The target is a bacterial toxin of the VapC family, part of a type II toxin-antitoxin system.

Target sequence: MRYLLDTCVISEFTKPQPSPTVIQWLAAQDEFNLTLCTPTIYELKRGIERLEAGKRKTFLQLWLENNVIERFEQRLYNIDADVALCWGEMQSKLERVGKPMPVLGSLIAATAIFHDLTLVTRNIKDFEISGVKLFNPWDIYPPYGGLTYGG

The starting design is a 69-residue minibinder: PPKYERLAPNDPEAFQILYHTDEAEELAVFFEDNTEYWVVRYQGQVYAIAIETDPETGEQRIFVYRRVN

Predicted starting complex, target first:
């Protein structure tokens, strides 16, 4: 199963104590099944650029621009023509029922729908109307049987 | 002597340390093989942060090393 990580999954690690279930879920995944899209890169870049000048900002700029971009290269989806067509169809349908999504979230959802990805997010309710497959690692019952591995 | 393990470039633990650099206790700064290392303690764990330059392209990457002993 392949996943598109919403920005909130990455931002969870700005907390001094990130959610244990998010940590455990990420650690259990095959990295090549995890993907990002360019709207998430936009959100991360904007957040970093708002920081005060200094060592922290420099470190995070290098991390995003070099480490993340290079590591996800083939697993980083653009908003290309195919995704844009999917996006237009999806948002038009939602507009007809009076429930259009905000632009950025709708782009993320359309990316996941077009590429048949499960969107990993805490914000399940924001995406339900789009019909995208959803998974919330904050509210999972551990499918791994907890931490009891018998000898 | 201290041993360090390099975290994967996109490791969430590495991102966490970089994000919280200002809250970490700086223990040392040293130079080795043309690379500057910032050694910090965060929540009881010791890390080294380094900006490494590709000698062919000049491109910089940031790495976080976790102390394992």
């Amino acid at each position: 199963m392949r996943y598109l990580l919403d920005t909130c999954v990455i931002s969870e690690f700005t907390k001094p104590q990130p959610s244990p279930t998010v940590i455990q879920w990420l650690a259990a995944q095959d990295e090549f099944n995890l993907t990002l899209c360019t709207p998430t890169i936009y959100e991360l870049k904007r957040g970093i650029e708002r920081l005060e000048a200094g060592k922290r900002k420099t470190f995070l700029q290098l991390w995003l621009e070099n480490n993340v971009i290079e590591r996800f290269e083939q697993r980083l989806y653009n908003i290309d023509a195919d995704v844009a067509l999917c996006w237009g169809e999806m948002q038009s349908k939602l507009e007809r029922v009076g429930k259009p999504m905000p632009v950025l979230g709708s782009l993320i959802a359309a990316t996941a729908i077009f590429h048949d990805l499960t969107l990993v997010t805490r914000n399940i309710k924001d995406f339900e109307i789009s019909g995208v497959k959803l998974f919330n690692p904050w509210d999972i019952y551990p499918p791994y049987g907890g931490l009891t591995y018998g000898g | 002597p201290p041993k360090y393990e390099r975290l994967a470039p996109n490791d969430p633990e590495a991102f966490q340390i970089l994000y919280h650099t200002d809250e970490a206790e700086e223990l040392a700064v040293f130079f080795e093989d043309n690379t500057e290392y910032w050694v910090v303690r965060y929540q009881g764990q010791v890390y080294a942060i380094a900006i490494e330059t590709d000698p062919e392209t000049g491109e910089q990457r940031i790495f976080v090393y976790r102390r394992v002993n």

The site on the target includes the helical residues F13 and T14, the loop from K15 to P18, and a helical stretch running from K55 to R71. That stretch displays the hydrophobic F59, L60, L62 and W63 between charged and polar neighbours. The binder meets this surface with its first helix, several strands and nearby loops.

All structures and effects on binding described here are computed, and none is measured. Each mutant is made from the working design, the best one so far, and compared with it. Replacements are always in the binder.

## Mutant 1: positions 19 and 62

Replacing Y with E at position 19 and I with L at position 62 gives a mutant that is far inferior by the score. In the starting design, Y19 lies against target T14 and L60 and makes a backbone hydrogen bond to R56, while I62 rests on target F59, L62 and W63. The mutant cannot be placed reliably on the target. A charge beside hydrophobic surface could be costly, but the two replacements cannot be separated.

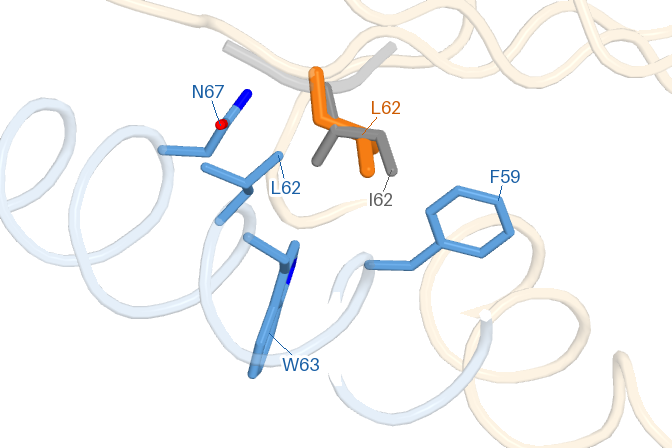
I to L at position 62 near target F59, L62, W63 and N67, with the old side chain gray, the new one orange and target residues blue. Each close-up shows one of several predicted models, with close polar atoms joined by dashes; some don't hold up in repeat predictions, and the text doesn't count them.

## Mutant 2: position 22

D to N at position 22 leaves the score about level. Both side chains only graze target R56 from the binder's first helix, so the negative charge appears to contribute little here.

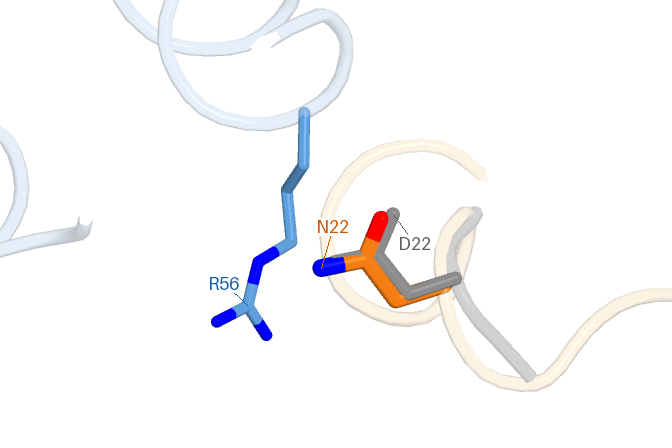
D to N at position 22, beside target R56.

## Mutant 3: positions 21 and 38

With T to I at position 21 and W to F at position 38, the mutant is far superior by the score and becomes the working design. T21 reaches only target F59, whereas I21 also lies against K55 and R56, whose long carbon stems can suit a nonpolar neighbour. On the third strand, F38 keeps the contacts of W38 with target K55 and F59. Binder Q60 also gains contact with target L62. Better packing around F59 is plausible, though neither replacement can be credited alone.

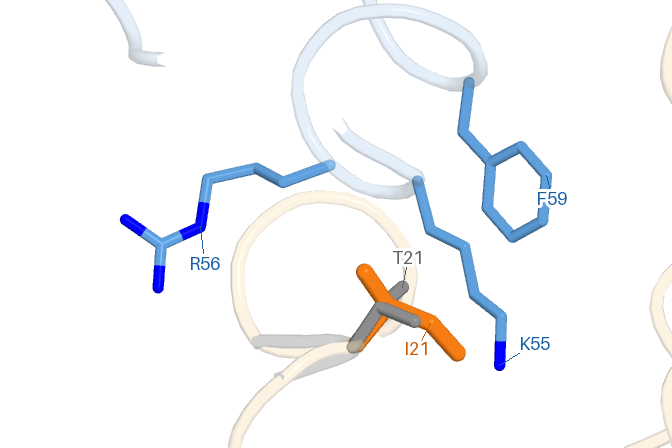
T to I at position 21, with target K55, R56 and F59.

## Mutant 4: positions 22 and 38

D to I at position 22, together with F to L at position 38, is far inferior by the score. In the working design, D22 now forms a salt bridge with target R56, which I22 can only lean against. L38 retains target F59 but loses K55, and binder N10 loses its hydrogen bond to target E31. Either replacement, or both, could be responsible.

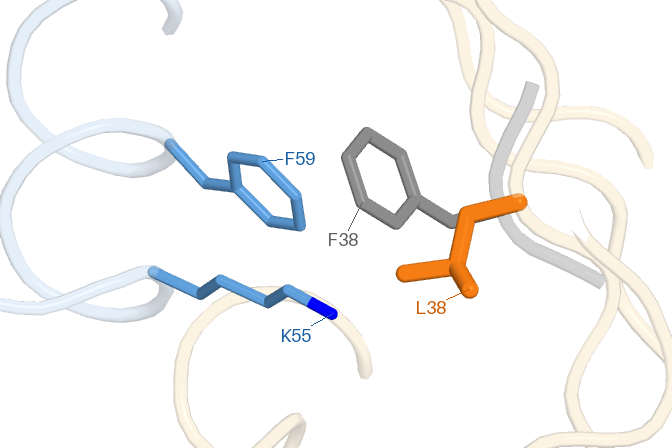
F to L at position 38, with target K55 and F59.

## Mutant 5: position 16

Q to H at position 16 proves superior by the score and is carried forward. Like the glutamine, this helix histidine hydrogen-bonds to the backbone of target K15 and P16 and touches P18, but it also packs against F13. A flat ring with polar nitrogens seems well suited to a spot offering both backbone partners and nonpolar surface. Binder P9 and H20 gain hydrogen bonds too, although binder E59 comes near the like-charged target E70.

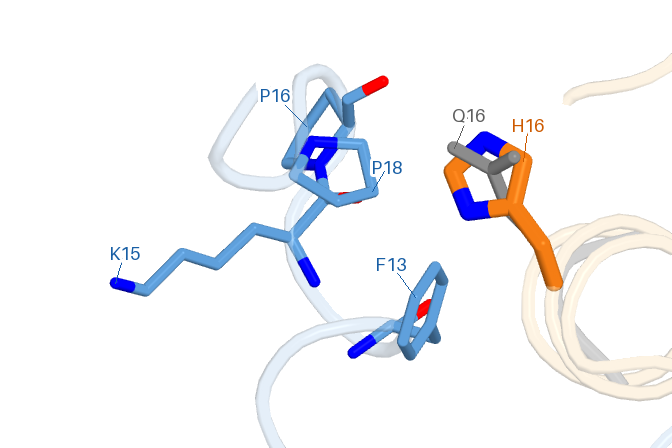
Q to H at position 16, with target F13, K15, P16 and P18.

## Mutant 6: position 16

The mutant carrying H to N at position 16 is inferior by the score. Asparagine still finds the target backbone, now at F13 and K15, but gives up the packing on F13 and P18. Hydrogen bonding alone therefore seems insufficient to match histidine.

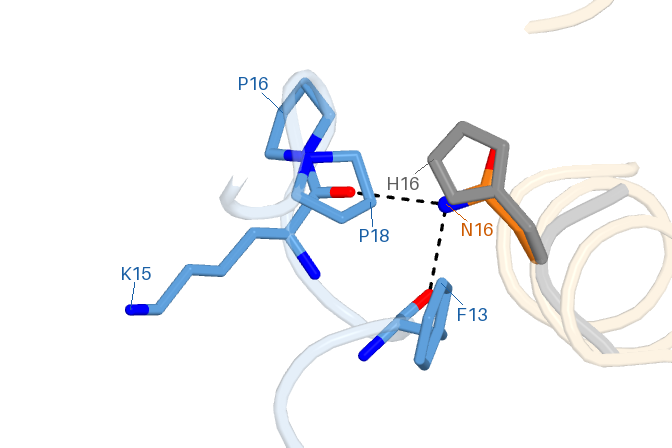
H to N at position 16, with target F13, K15, P16 and P18.

## Mutant 7: position 20

H to E at position 20 is far inferior by the score. One helical turn beyond position 16, H20 hydrogen-bonds to the backbone of target T14 and K15 and sits against P16. E20 merely brushes T14, and binder H16 loses a backbone partner as well. A carboxylate cannot donate hydrogen bonds to carbonyl oxygens and may be repelled by them.

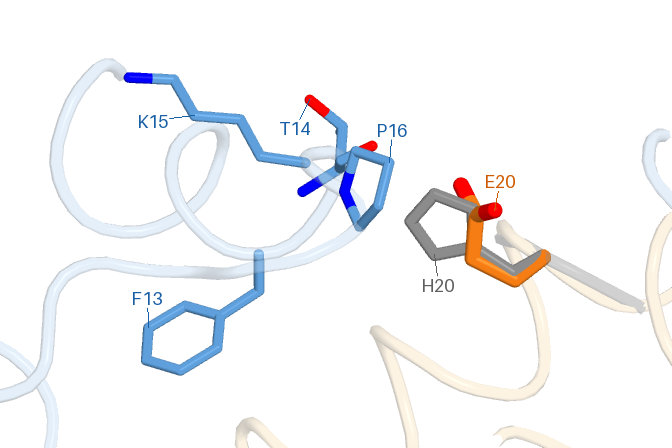
H to E at position 20, with target F13, T14, K15 and P16.

## Mutant 8: position 18

The score is essentially unchanged by L to I at position 18. From the first helix, leucine packs against target F59 and W63, and isoleucine adds L60. This hydrophobic patch apparently accepts either shape.

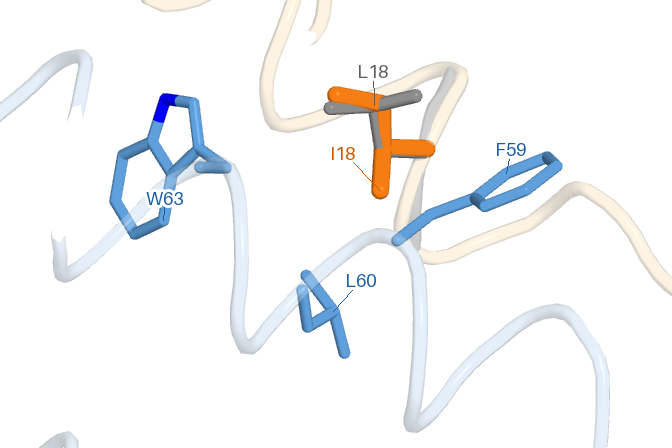
L to I at position 18, with target F59, L60 and W63.

## Mutant 9: position 21

I to E at position 21 comes out about even by the score. Glutamate keeps the contact with target F59 and trades packing on K55 and R56 for a salt bridge with K55. The two interactions may be of similar value, and I21 stays.

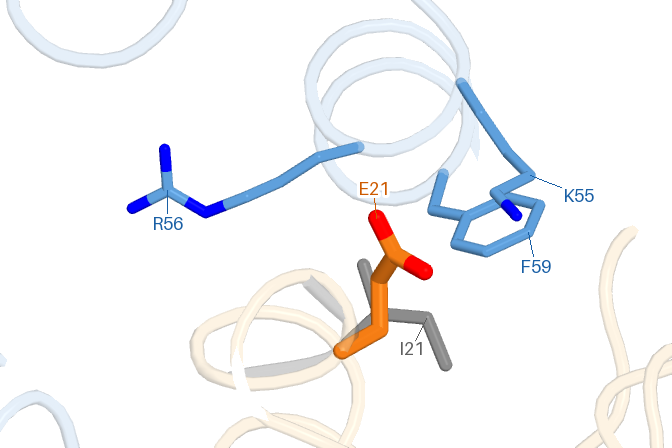
I to E at position 21, with target K55, R56 and F59.

## Mutant 10: position 14

A to I at position 14 is superior by the score, making this the working design. The helix alanine has no consistent contact, and isoleucine only skims target W63 and N67. Elsewhere, binder P12 gains target L26, and I62 gains a backbone hydrogen bond to target N66. Binder N10 exchanges its hydrogen bond to target E31 for packing and loses R71. The benefit may come from a small resettling of the binder, since the direct contacts explain little.

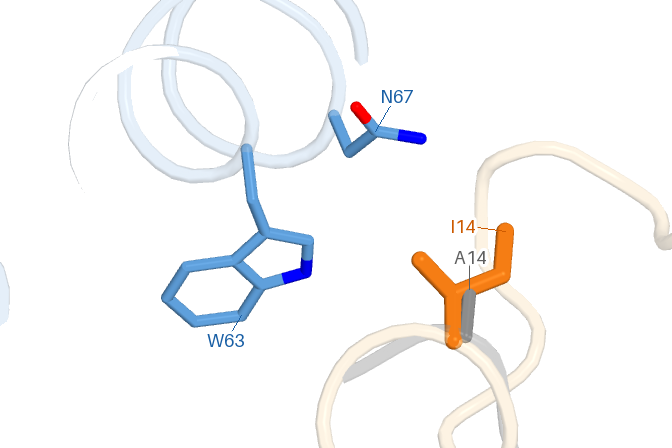
A to I at position 14, with target W63 and N67.

## Mutant 11: position 19

Y to F at position 19 makes no real difference to the score. Both rings lie against target T14, and the backbone hydrogen bond to R56 persists. The tyrosine hydroxyl appears dispensable.

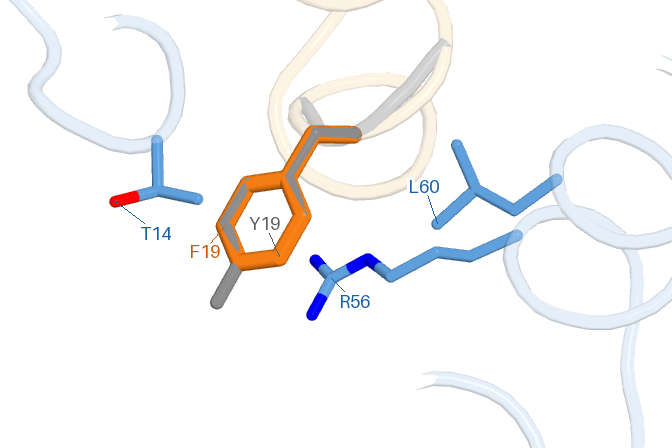
Y to F at position 19, with target T14, R56 and L60.

## Mutant 12: position 18

With L to F at position 18, the score holds roughly steady. The ring keeps target F59 and W63 and reaches L60, while binder P12 slips off target L26. There is room for phenylalanine, but no predicted gain in binding.

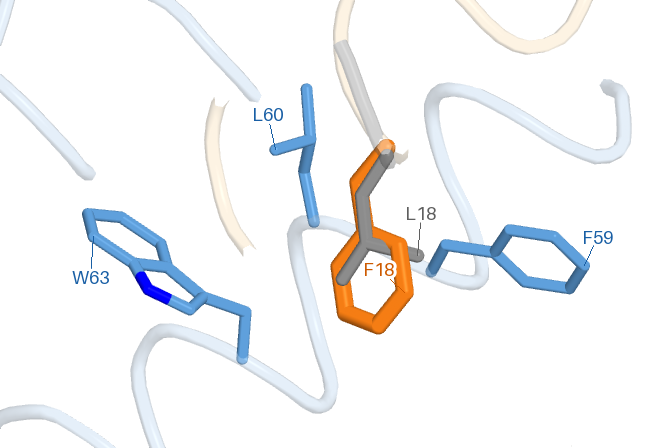
L to F at position 18, with target F59, L60 and W63.

## Mutant 13: position 12

P to V at position 12 yields a mutant that is inferior by the score. Both residues touch target F13 and L26, so the direct contacts do not explain the drop. However, binder P9 and N10 switch partners, and I62 loses its backbone bond to target N66. Proline's rigidity may help to set the start of the helix and the preceding loop.

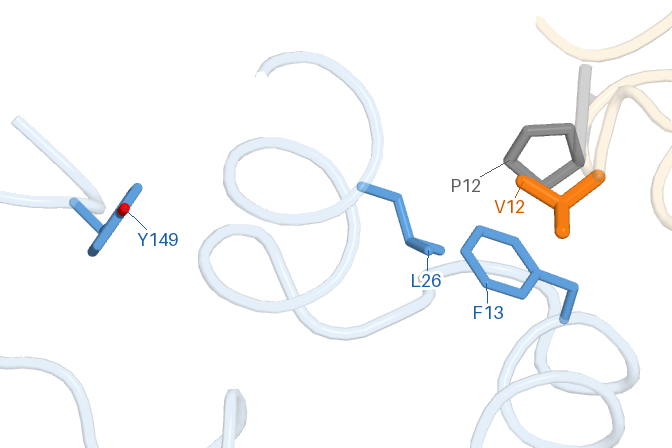
P to V at position 12, with target F13, L26 and Y149.

## Mutant 14: position 9

P to G at position 9 scores much like the working design. This loop residue keeps its backbone hydrogen bond to target N67, which needs no side chain. It loses target R71, but binder N10 picks up that contact, perhaps compensating.

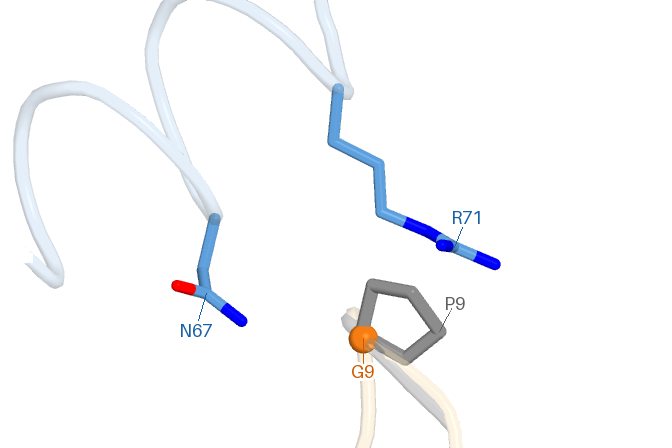
P to G at position 9, with target N67 and R71.

## Mutant 15: positions 18 and 42

Combining L to W at position 18 with Y to V at position 42 is far inferior by the score. Beforehand, L18 sits against target F59 and W63, and Y42, on the third strand, scarcely reaches target P16. Afterwards, no dependable bound arrangement emerges. Tryptophan may be too bulky, or losing the tyrosine may unsettle the binder's own fold; this pair cannot tell us which.

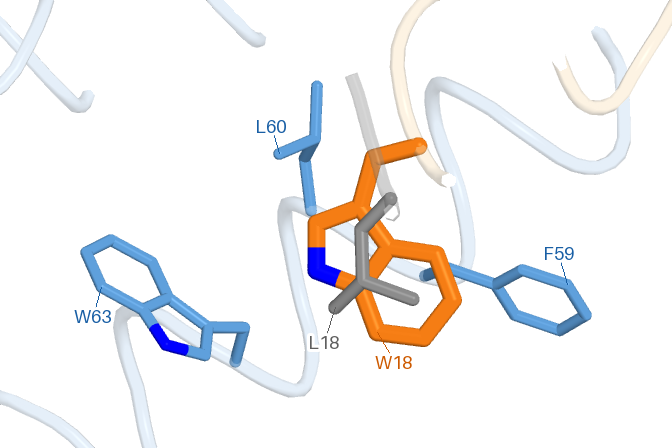
L to W at position 18, with target F59, L60 and W63.

## Mutant 16: position 38

F to Y at position 38 is neutral by the score, or nearly so. Either ring spans target K55 and F59, and the added hydroxyl seems neither to help nor to interfere.

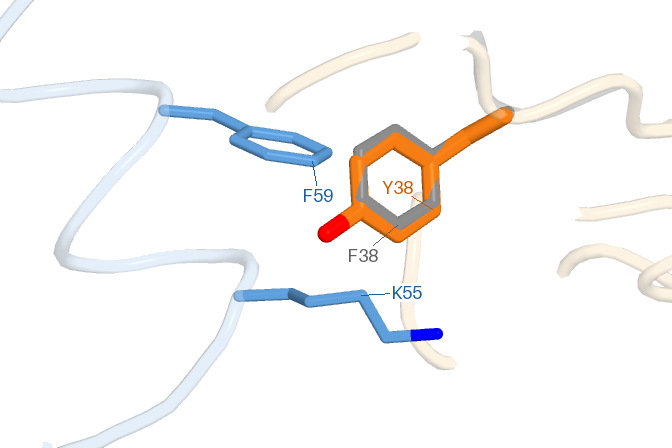
F to Y at position 38, with target K55 and F59.

## Mutant 17: position 20

H to L at position 20 leaves the score about where it is. Leucine gives up the hydrogen bonds to target T14 and K15 and only lightly touches F13 through P16, while binder H16 rearranges its contacts. Those bonds are apparently not essential, which suggests that glutamate's penalty here comes mainly from its charge.

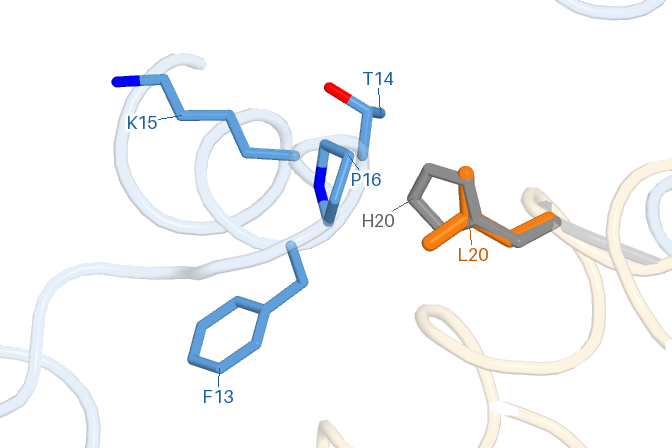
H to L at position 20, with target F13, T14, K15 and P16.

## Mutant 18: position 18

The score shows little response to L to V at position 18. Valine keeps target F59 and exchanges W63 for L60. As with isoleucine and phenylalanine, hydrophobic character seems to matter more than exact shape.

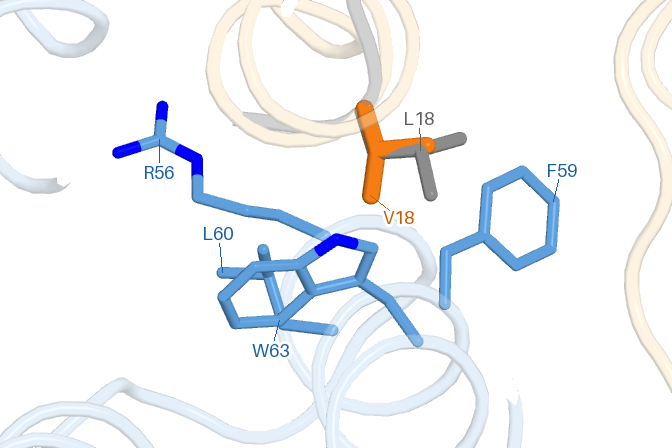
L to V at position 18, with target R56, F59, L60 and W63.

## Mutant 19: positions 11 and 38

D to N at position 11 plus F to I at position 38 is inferior by the score. The loop residue loses its faint contact with target Y149, and I38 holds target F59 but not K55. Leucine at position 38 loses the same contact, hinting that a ring bridges these residues better, although both aliphatic replacements come with a second change.

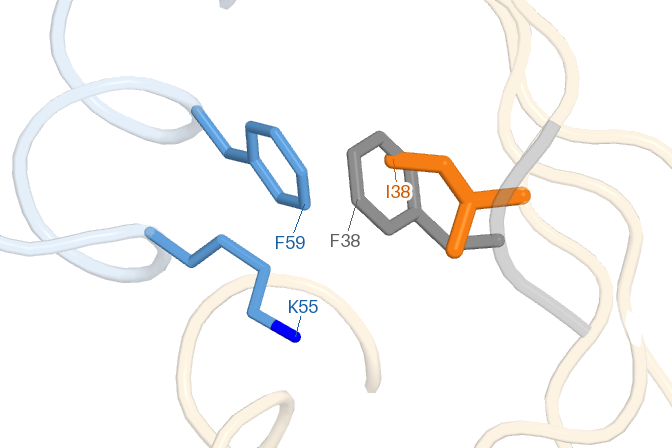
F to I at position 38, with target K55 and F59.

## What this target wants from a binder

The best design overall is mutant 10, which is far superior to the start by the score and has a confidently predicted interface. It carries A to I at position 14, Q to H at 16, T to I at 21 and W to F at 38.

Final sequence: PPKYERLAPNDPEIFHILYHIDEAEELAVFFEDNTEYFVVRYQGQVYAIAIETDPETGEQRIFVYRRVN

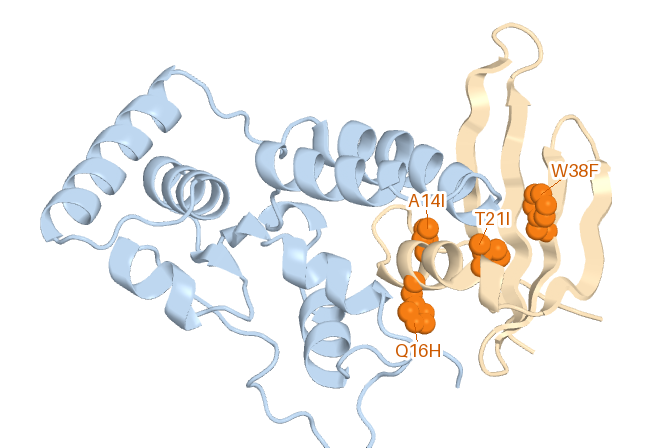
The whole final complex, with the target pale blue, the binder pale orange and side chains that differ from the start as orange spheres.

The predictions favor hydrophobic cover for target F59, L60, L62 and W63, supplied by binder F15, L18, I21, F38, I49, I51 and I62. Among these, F15, I49 and I51 are untested, so their role rests on modelled contacts. Position 18 accepts L, I, V or F. Position 38 does equally well with F or Y, and position 21 with I or E, both of which engage target K55 and F59.

Along target F13 to P18, the predictions favor histidine at binder position 16, where it combines packing with backbone hydrogen bonds. They also favor proline at 12 and isoleucine over alanine at 14. Y or F serves at 19, and H or L at 20.

The clearest replacements to avoid are glutamate at 20, asparagine at 16 and valine at 12. Glutamate at 19, leucine at 62, isoleucine at 22, tryptophan at 18, valine at 42, asparagine at 11, and leucine or isoleucine at 38 call for caution, though each is predicted to weaken binding only as part of a pair and is never tested alone.